# Designing an antibody Fv against a bacterial DUF4242 domain-containing protein

The binder covers a surface of helices and loops on a bacterial DUF4242 domain-containing protein. A loop near the target's N terminus and the helix after it present mostly nonpolar side chains and exposed backbone. Beside them, a later helix and its trailing loop add polar and charged groups. All structures and binding effects described here are computed predictions, not experimental measurements.

Target sequence: MHRYMVVRTFPAGALAGLDAAGKKAVNKCNSTHNVKWVYSYANADKTKTFCIYEGPNEQAIRDAAASNKIPVDDIIEIPVVLKPK

Starting design: VH: DVQLQESGPSLVKPSQTLSLTCSVTGDSKKSQLWSWIRKFPGNRLEYMGYVLRSGKSYYNPSLKSRISITRDTSKNQYYLDLNSVTTEDTATYYCANEIKGYWGQGTLVTVSA VL: DIVLTQSPATLSVTPGNSVSLSCRASQSVSFFFHWYQQKSHESPRLLIKFISSLVSGIPSRFSGSGSGTDFTLSINSVETEDFGMYFCQQNFGGISTFGGGTKLEIK

Co-folded model of the target and the binder:
């Protein structure tokens, strides 16, 4: 399992409709690809997201995103952790 | 610009296999999902399934074991095979990437003896 | 299967007037809800994605609203080029479905 960051752009207001049912559906879809959504960061108006996933390889991350029908700007493998201490 | 074009027979006899090809040009961003969707007489749309660039396919349960959607990424071609067709499979068939809003022009396939 | 029910089946309007088209889902589809237009002899055209987000190049007279199970497409001051079929679509967790369509025609 490897760690990836997915960058996404959403139109303003689009993510306001994402609810618990939607998150459950995303997690269920991801699991069929052996992909785990860990957490996401977003800018203030939620037009840009930076989502952390674990998966077996980059193609699995792409497969999961495509199957969820959500946008992808970029996928970056991020195996290195830099700690302040 | 991304262009999609469906090709294949316009007439198929009952019990035969309907085989269509979607040819894609101008997709420099290498889209990850391609779908087949059909429109019946009377304007009803049915999502048939999709294939991922990885080769994995997902199908509408209503079509179950009759359908196969495959791809050849080296040719940028995506294929639909629908087995054991009946007159109820008469429809206009589209290939699409509905996430990005790309649709082919559609091809009418008539199933008739 | 998630059923999308569109109403009305046909809507007659004089150009310049405003209309609203309804789509109801049999269960919540979260934000995985989109609107298409299809004119005679053309392929479907994506108008609105994620409930309310206008696709680039689509005129601002189109707007979408709603949440969960009840969704509306509004056209402010209908133009002659707007006549045709309108379909709602959900792609919530798996195989997508479409509504039965609303035909927008000149009154």
């Amino acid at each position: 399992m490897h760690r990836y960051m997915v960058v996404r752009t959403f139109p303003a207001g689009a993510l306001a409709g994402l609810d618990a049912a939607g998150k459950k559906a995303v997690n269920k879809c991801n699991s069929t690809h052996n992909v785990k959504w860990v957490y996401s960061y977003a800018n203030a108006d939620k037009t840009k997201t930076f989502c952390i996933y674990e998966g077996p390889n980059e193609q699995a991350i792409r497969d999961a995103a495509a199957s969820n029908k959500i946008p992808v700007d970029d996928i970056i493998e991020i195996p290195v952790v830099l700690k302040p201490k | 610009d991304v262009q999609l074009q469906e090709s294949g027979p316009s007439l198929v006899k009952p019990s035969q296999t309907l085989s269509l090809t979607c040819s894609v040009t101008g997709d420099s961003k290498k889209s990850q999902l391609w779908s087949w969707i059909r429109k019946f007489p009377g304007n009803r749309l049915e999502y048939m399934g999709y294939v991922l660039r990885s080769g994995k396919s997902y199908y509408n349960p209503s079509l179950k074991s009759r359908i196969s959607i495959t791809r050849d990424t080296s040719k940028n071609q995506y294929y639909l095979d629908l087995n054991s067709v009946t007159t109820e499979d008469t429809a206009t068939y589209y290939c699409a990437n509905e996430i990005k809003g790309y649709w082919g022009q559609g091809t009418l396939v008539t199933v008739s003896a | 299967d998630i059923v999308l029910t569109q109403s009305p089946a046909t809507l007659s309007v004089t150009p310049g007037n405003s209309v609203s088209l309804s789509c109801r889902a049999s269960q919540s589809v979260s934000f995985f809800f989109h609107w298409y237009q299809q004119k005679s002899h053309e392929s479907p055209r994506l108008l609105i994605k994620f409930i309310s987000s206008l696709v680039s190049g689509i005129p601002s007279r189109f707007s979408g609203s709603g949440s969960g199970t009840d969704f509306t497409l509004s056209i402010n001051s209908v133009e002659t080029e707007d006549f045709g079929m309108y379909f709602c679509q959900q792609n919530f967790g798996g195989i997508s479905t479409f509504g039965g369509g609303t035909k927008l025609e000149i009154k």

Binder residues carry the prefix VH or VL, and residues without a prefix belong to the target. Numbering is sequential along each chain and follows no antibody scheme.

In the starting design, the VL loops cover the nonpolar region around F10, L18 and V26, while the VH loops meet the stretch from Q59 to K69. Each round modifies the running best, which is initially this design.

## Round 1: VL F32W and VL V55E

The pairing of VL F32W and VL V55E, compared with the starting design, is predicted to enhance affinity for the target. VL F32, in CDR-L1, rests against V26 and I70. Tryptophan keeps both, reaches L18 and G22, and hydrogen-bonds to the N68 backbone, which phenylalanine's ring cannot do. VL F31 and VL F50 also gain contact with I70, although hydrogen bonds to Q59 and G17 are lost.

VL position 55 has no lasting target contact before or after, so the tryptophan is the likelier cause, though it is not tested alone. Both substitutions carry forward.

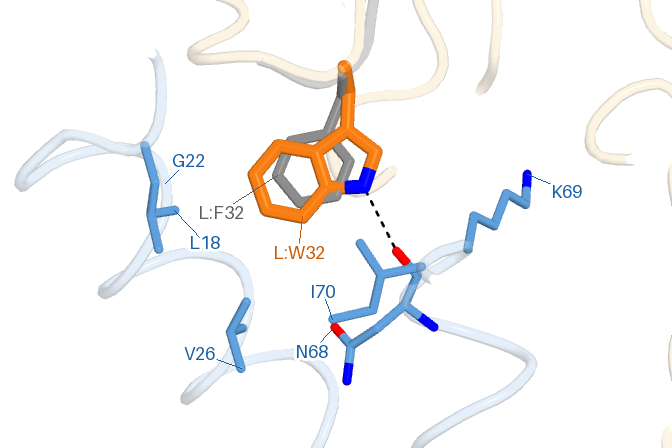
VL F32W beside target L18, G22, V26, N68 and I70, with the old side chain gray, the new one orange and target residues blue. In every panel, a dashed line is a polar contact in that particular model; a bond that most other predictions lack is treated as absent in the text.

## Round 2: VH L52N and VL N91T

After VH L52N and VL N91T, the binder is expected to show a large loss in affinity relative to the running best. VH L52, in CDR-H2, lies against D63, which asparagine only grazes. VL position 91, in CDR-L3, keeps its contact with K69 as threonine. Elsewhere, VH Y50 loses K69, VL F31 loses A14 and VL F50 loses I70. Looser packing across both chains may explain the result, and neither substitution is kept.

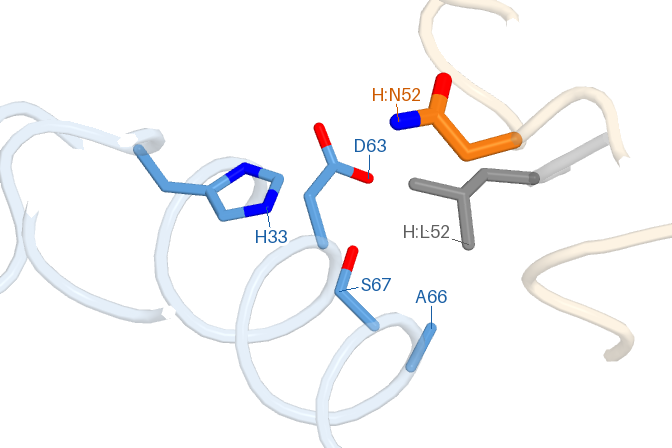
VH L52N with target H33, D63, A66 and S67.

## Round 3: VL F31M

VL F31M is a probable improvement in predicted binding. The phenylalanine in CDR-L1 contacts F10, A14, L15, G17 and I70. Methionine gives up A14 and I70, adds L18, and restores the backbone hydrogen bond to G17 lost in round 1. VL S53 gains a hydrogen bond to the A12 backbone, while VL F50 loses I70 and P71.

A flexible nonpolar side chain plausibly follows this target loop better than a rigid ring, letting the backbones meet. The substitution carries forward.

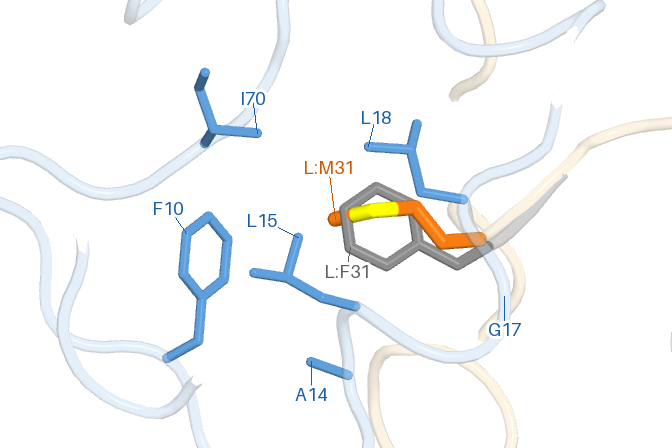
VL F31M among target F10, A14, L15, G17, L18 and I70.

## Round 4: VH Y58F

According to the structural model, VH Y58F leaves binding to the target essentially unaffected. The CDR-H2 tyrosine only brushes H33 and S67, and phenylalanine makes no persistent contact. The hydroxyl appears to contribute little at this edge of the interface. The running best stays as it is.

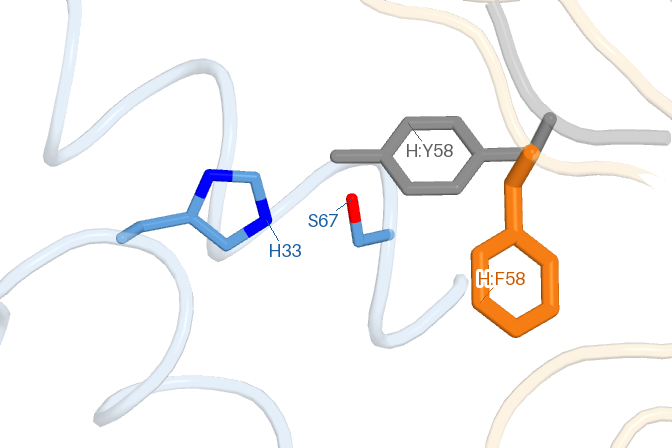
VH Y58F with target H33 and S67.

## Round 5: VH Y58W and VL F50Y

VH Y58W and VL F50Y are predicted to leave the binder holding the target about as tightly as before. Tryptophan at VH position 58 finds no stable contact despite its size. In CDR-L2, VL Y50 keeps the ring against P11 and A14 and adds a hydrogen bond to the K69 backbone.

VH Y47 and VH Y50 gain hydrogen bonds to K69 and S67 respectively, but VH Y50 and VH I99 stop packing against K69. These gains and losses may cancel. Neither substitution is kept.

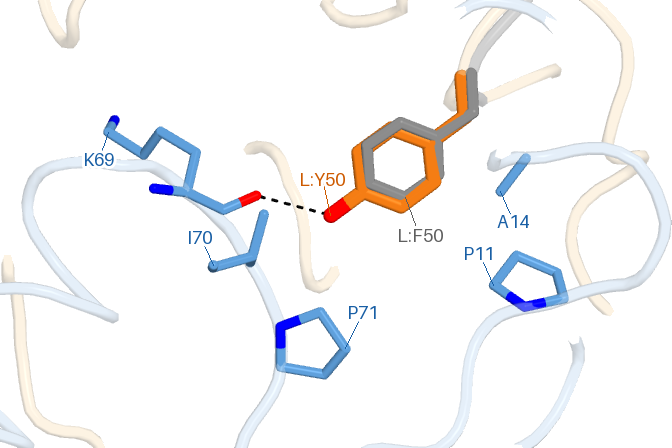
VL F50Y with target P11, A14, K69, I70 and P71.

## Round 6: VH Y50N and VL S28N

Modelled binding after VH Y50N and VL S28N is far worse than that of the running best. Beforehand, VH Y50 in CDR-H2 lies against K69, and VL S28 in CDR-L1 hydrogen-bonds to D19. Afterwards the binder sits differently: VH N50 bonds to the A12 backbone and VL N28 meets K69. The salt bridge from VH K56 to D63 disappears, as does the contact of VL F92 with G22.

Removing the large ring may deprive the original arrangement of support, though either change could contribute. Both are discarded.

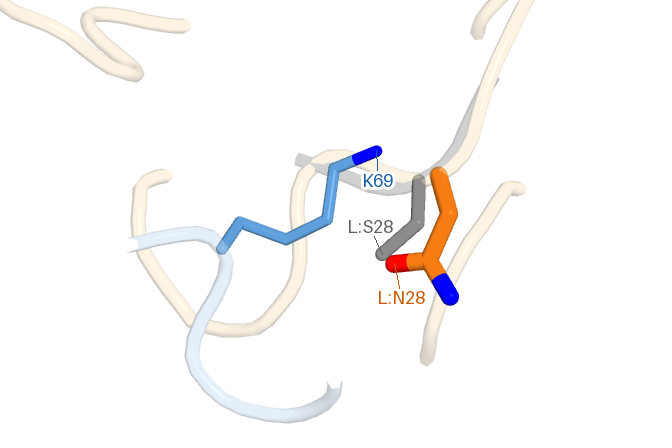
VL S28N with target K69, the old binder laid onto the new pose.

## Round 7: VH K56A and VL S52D

The combination of VH K56A and VL S52D, compared with the running best, is predicted to reduce affinity sharply. VH K56, in CDR-H2, forms a salt bridge with D63, and alanine has neither the reach nor the charge to replace it. VL position 52 only skims G13 as either serine or aspartate. VL M31 also loses F10, and VL S53 loses its bond to A12.

The missing charge pair is the most direct explanation, but the added aspartate may share responsibility. The running best is unchanged.

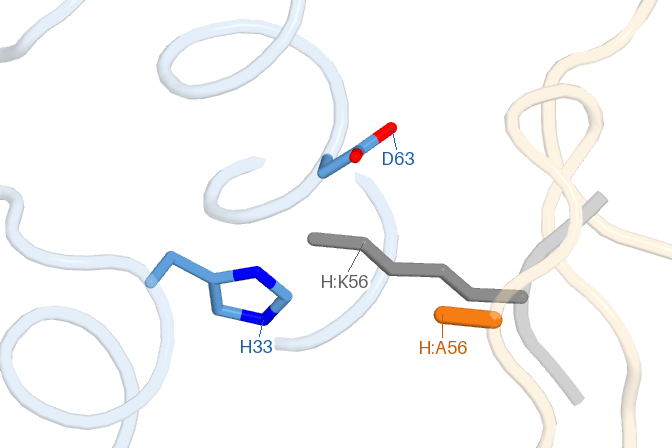
VH K56A with target H33 and D63.

## Round 8: VH E98Y and VL W32D

After VH E98Y and VL W32D, the binder is expected to show a steep drop in affinity from the running best. In CDR-H3, tyrosine makes fuller contact with K69 than the glutamate does. Aspartate at VL position 32, however, gives up the tryptophan's contacts with L18, G22, V26 and I70 and its bond to the N68 backbone.

A short, charged side chain is probably a poor match for that nonpolar patch. The VH K56 salt bridge to D63 also breaks, and neither substitution is kept.

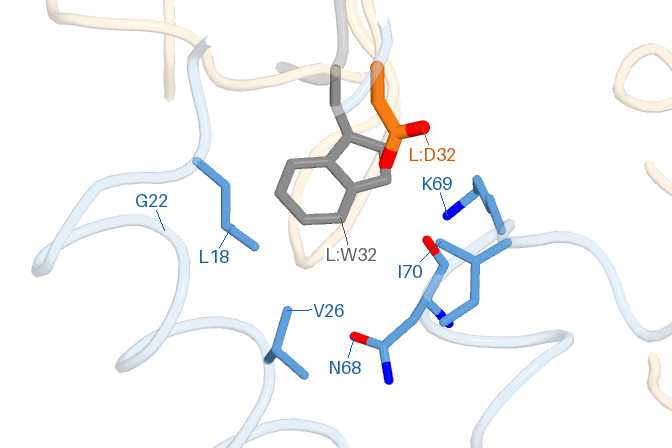
VL W32D with target L18, G22, V26, N68, K69 and I70.

## Round 9: VH L33A, VH S54L and VH I99P

VH L33A, VH S54L and VH I99P together are a probable severe impairment of computed binding. VH L33, in CDR-H1, contacts A66 and K69, whereas alanine scarcely reaches A66. Leucine at VH position 54, in CDR-H2, touches Q59 and D63 but cannot make serine's hydrogen bond to D63. Proline in CDR-H3 loses the isoleucine's contact with K69.

The VH K56 salt bridge goes too. The loss likely reflects reduced contact around both D63 and K69, and all three substitutions are dropped.

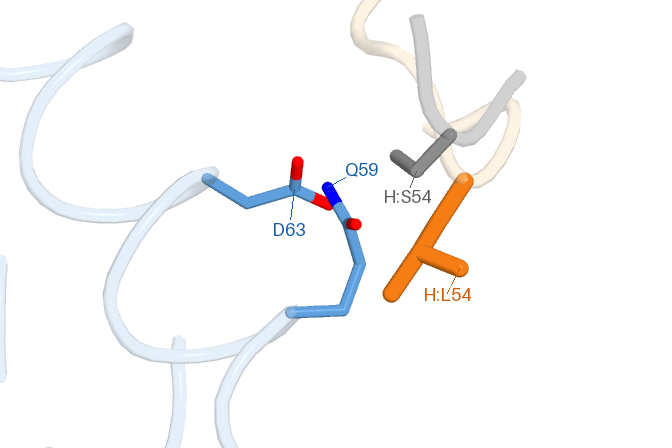
VH S54L with target Q59 and D63.

## Round 10: VL S53A

According to the structural model, VL S53A leaves binding about the same. The CDR-L2 serine touches P11 and hydrogen-bonds to the A12 backbone, while alanine keeps only the P11 contact. That bond seems dispensable, perhaps because water can satisfy the same backbone group. The running best retains serine.

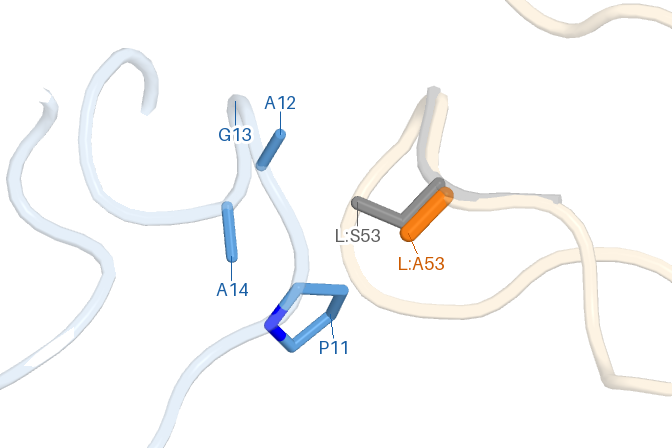
VL S53A beside target P11, A12, G13 and A14.

## Round 11: VH S54T, VL S53T and VL G94K

In the prediction, VH S54T, VL S53T and VL G94K leave the binder holding the target much less tightly. Both threonines preserve the serines' contacts, including the hydrogen bonds to D63 and A12. VL G94, in CDR-L3, lies just within reach of K69, and the lysine replacing it finds no steady partner. VH Y50 loses K69, VH K56 loses its salt bridge and VL M31 loses F10.

A positive charge near K69 may be unfavorable, or the branched threonines may disturb their loops. These causes cannot be separated, and none of the changes is kept.

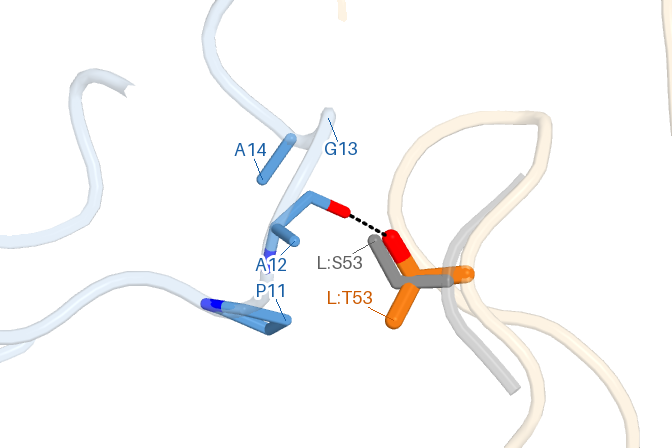
VL S53T beside target P11, A12, G13 and A14.

## Round 12: VH I99M, VL S53A and VL F92I

Predicted binding after VH I99M, VL S53A and VL F92I is better than that of the running best. Methionine maintains the CDR-H3 contact with K69, and alanine again keeps P11 without the bond to A12. In CDR-L3, VL F92 covers A21, G22 and A25, while isoleucine retains only A25.

These local contacts do not explain the gain, which may come from neighbors settling differently. VH Y47 now hydrogen-bonds to K69, and VH Y50 trades K69 for packing and a hydrogen bond with S67. Since VL S53A alone is neutral, one or both of the other substitutions probably matter. All three carry forward.

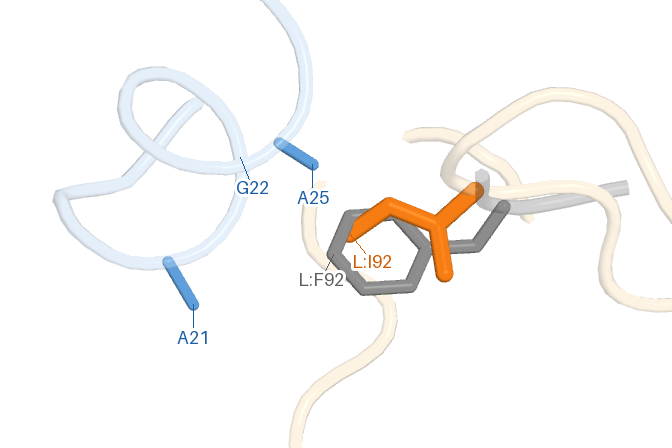
VL F92I with target A21, G22 and A25.

## Round 13: VH Y50L, VL S30N and VL I51L

The set of VH Y50L, VL S30N and VL I51L, compared with the running best, is predicted to reduce affinity greatly. Leucine at VH position 50 loses the tyrosine's packing and hydrogen bond with S67. In CDR-L1, VL N30 still bonds to G17 and D19 but lacks the serine's bond to the D19 backbone. VL position 51 stays marginal to the interface.

The bonds from VL S28 to D19 and VL M31 to G17 vanish, along with the VH K56 salt bridge. New bonds to H33 and S67 elsewhere apparently fail to compensate, and the set is discarded.

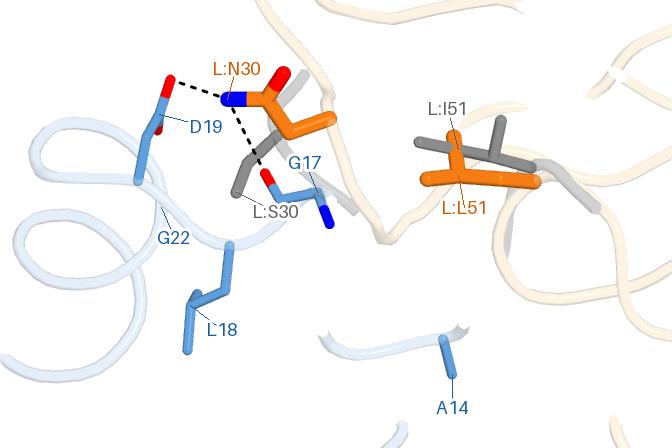
VL S30N and VL I51L with target A14, G17, L18, D19 and G22.

## Round 14: VH Y50K, VH Y58Q and VL G94S

After VH Y50K, VH Y58Q and VL G94S, the binder is expected to show a large loss in affinity. In the running best, VH Y50 engages S67, VH Y58 rests against H33 and the VL G94 backbone bonds to K69. None of the replacements holds a stable target contact. The binder shifts, and VH L33 and VH Y47 also lose K69.

Placing a lysine near K69 may cause repulsion, although that change is not tested alone. The running best stands.

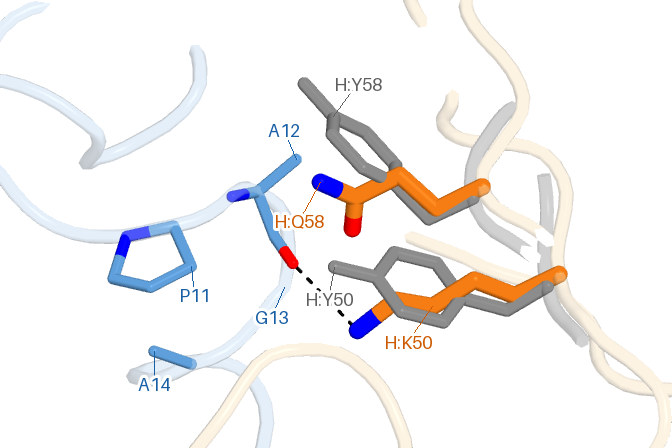
VH Y50K and VH Y58Q with target P11, A12, G13 and A14, the old binder laid onto the new pose.

## Round 15: VH Y50H and VL G94E

VH Y50H with VL G94E is a probable wash for predicted binding. Histidine gives up the tyrosine's contacts with S67, but VL E94 supplies both packing and a hydrogen bond there while keeping the backbone bond to K69. K69 loses its bond to VH Y47 and its salt bridge with VH E98, and gains contacts with VL W32 and VL G93.

The glutamate may compensate for the missing tyrosine by reaching S67 from the other chain. Neither substitution is adopted.

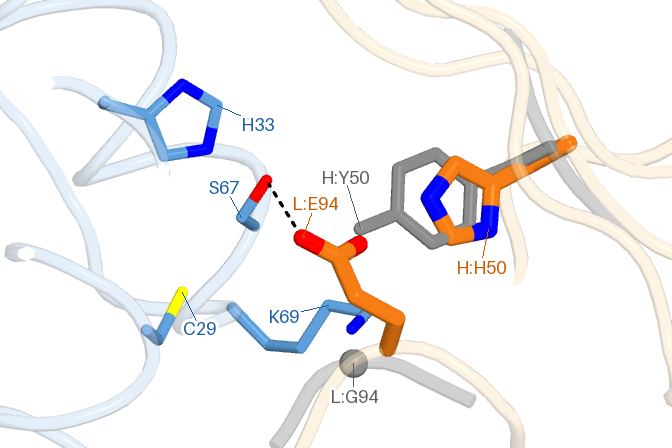
VL G94E and VH Y50H with target C29, H33, S67 and K69.

## The resulting design

The best design overall comes from round 12 and carries VH I99M together with VL F31M, VL F32W, VL S53A, VL V55E and VL F92I. It is predicted to bind far better than the starting design, and its interface is modelled with confidence.

Final design: VH: DVQLQESGPSLVKPSQTLSLTCSVTGDSKKSQLWSWIRKFPGNRLEYMGYVLRSGKSYYNPSLKSRISITRDTSKNQYYLDLNSVTTEDTATYYCANEMKGYWGQGTLVTVSA VL: DIVLTQSPATLSVTPGNSVSLSCRASQSVSMWFHWYQQKSHESPRLLIKFISALESGIPSRFSGSGSGTDFTLSINSVETEDFGMYFCQQNIGGISTFGGGTKLEIK

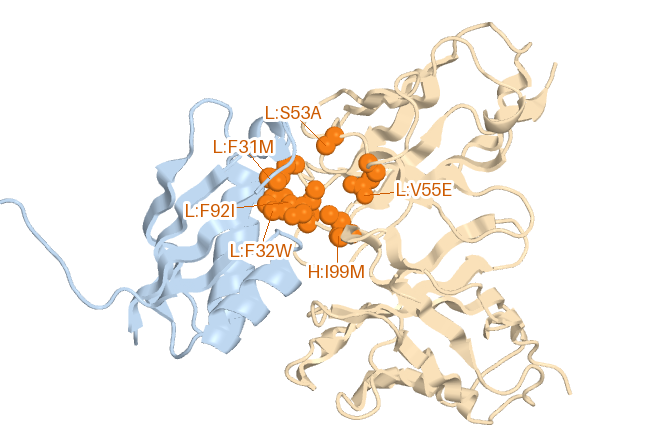
The final complex, with the target pale blue, the binder pale orange and side chains that differ from the start shown as orange spheres.

## What this target wants from a binder

On the nonpolar side, the predictions favor a close fit from CDR-L1. This means a flexible hydrophobic residue, VL M31, against F10, L15 and L18, and a large aromatic hydrogen-bond donor, VL W32, spanning L18, V26, I70 and the N68 backbone. Only the methionine's benefit is shown in isolation. The small hydroxyl side chains of VL S28 and VL S30 secure neighboring D19.

On the polar side, the predictions favor a positive charge at VH K56 and a small donor at VH S54 facing D63, with VH L52 alongside. Loss of that salt bridge recurs in many of the large setbacks. K69 is flanked by nonpolar VH L33 and VH M99 and has polar partners in VH E98, VH Y47 and the VL G94 backbone. S67 suits a hydrogen-bonding partner, either VH Y50 or VL E94 in the presence of VH H50.

The predictions argue against a short acidic residue at VL position 32, lysines near K69, and stripping away the contacts around D63 and K69, though each warning rests on combined substitutions. They tolerate other aromatics at VH position 58 and alanine at VL position 53.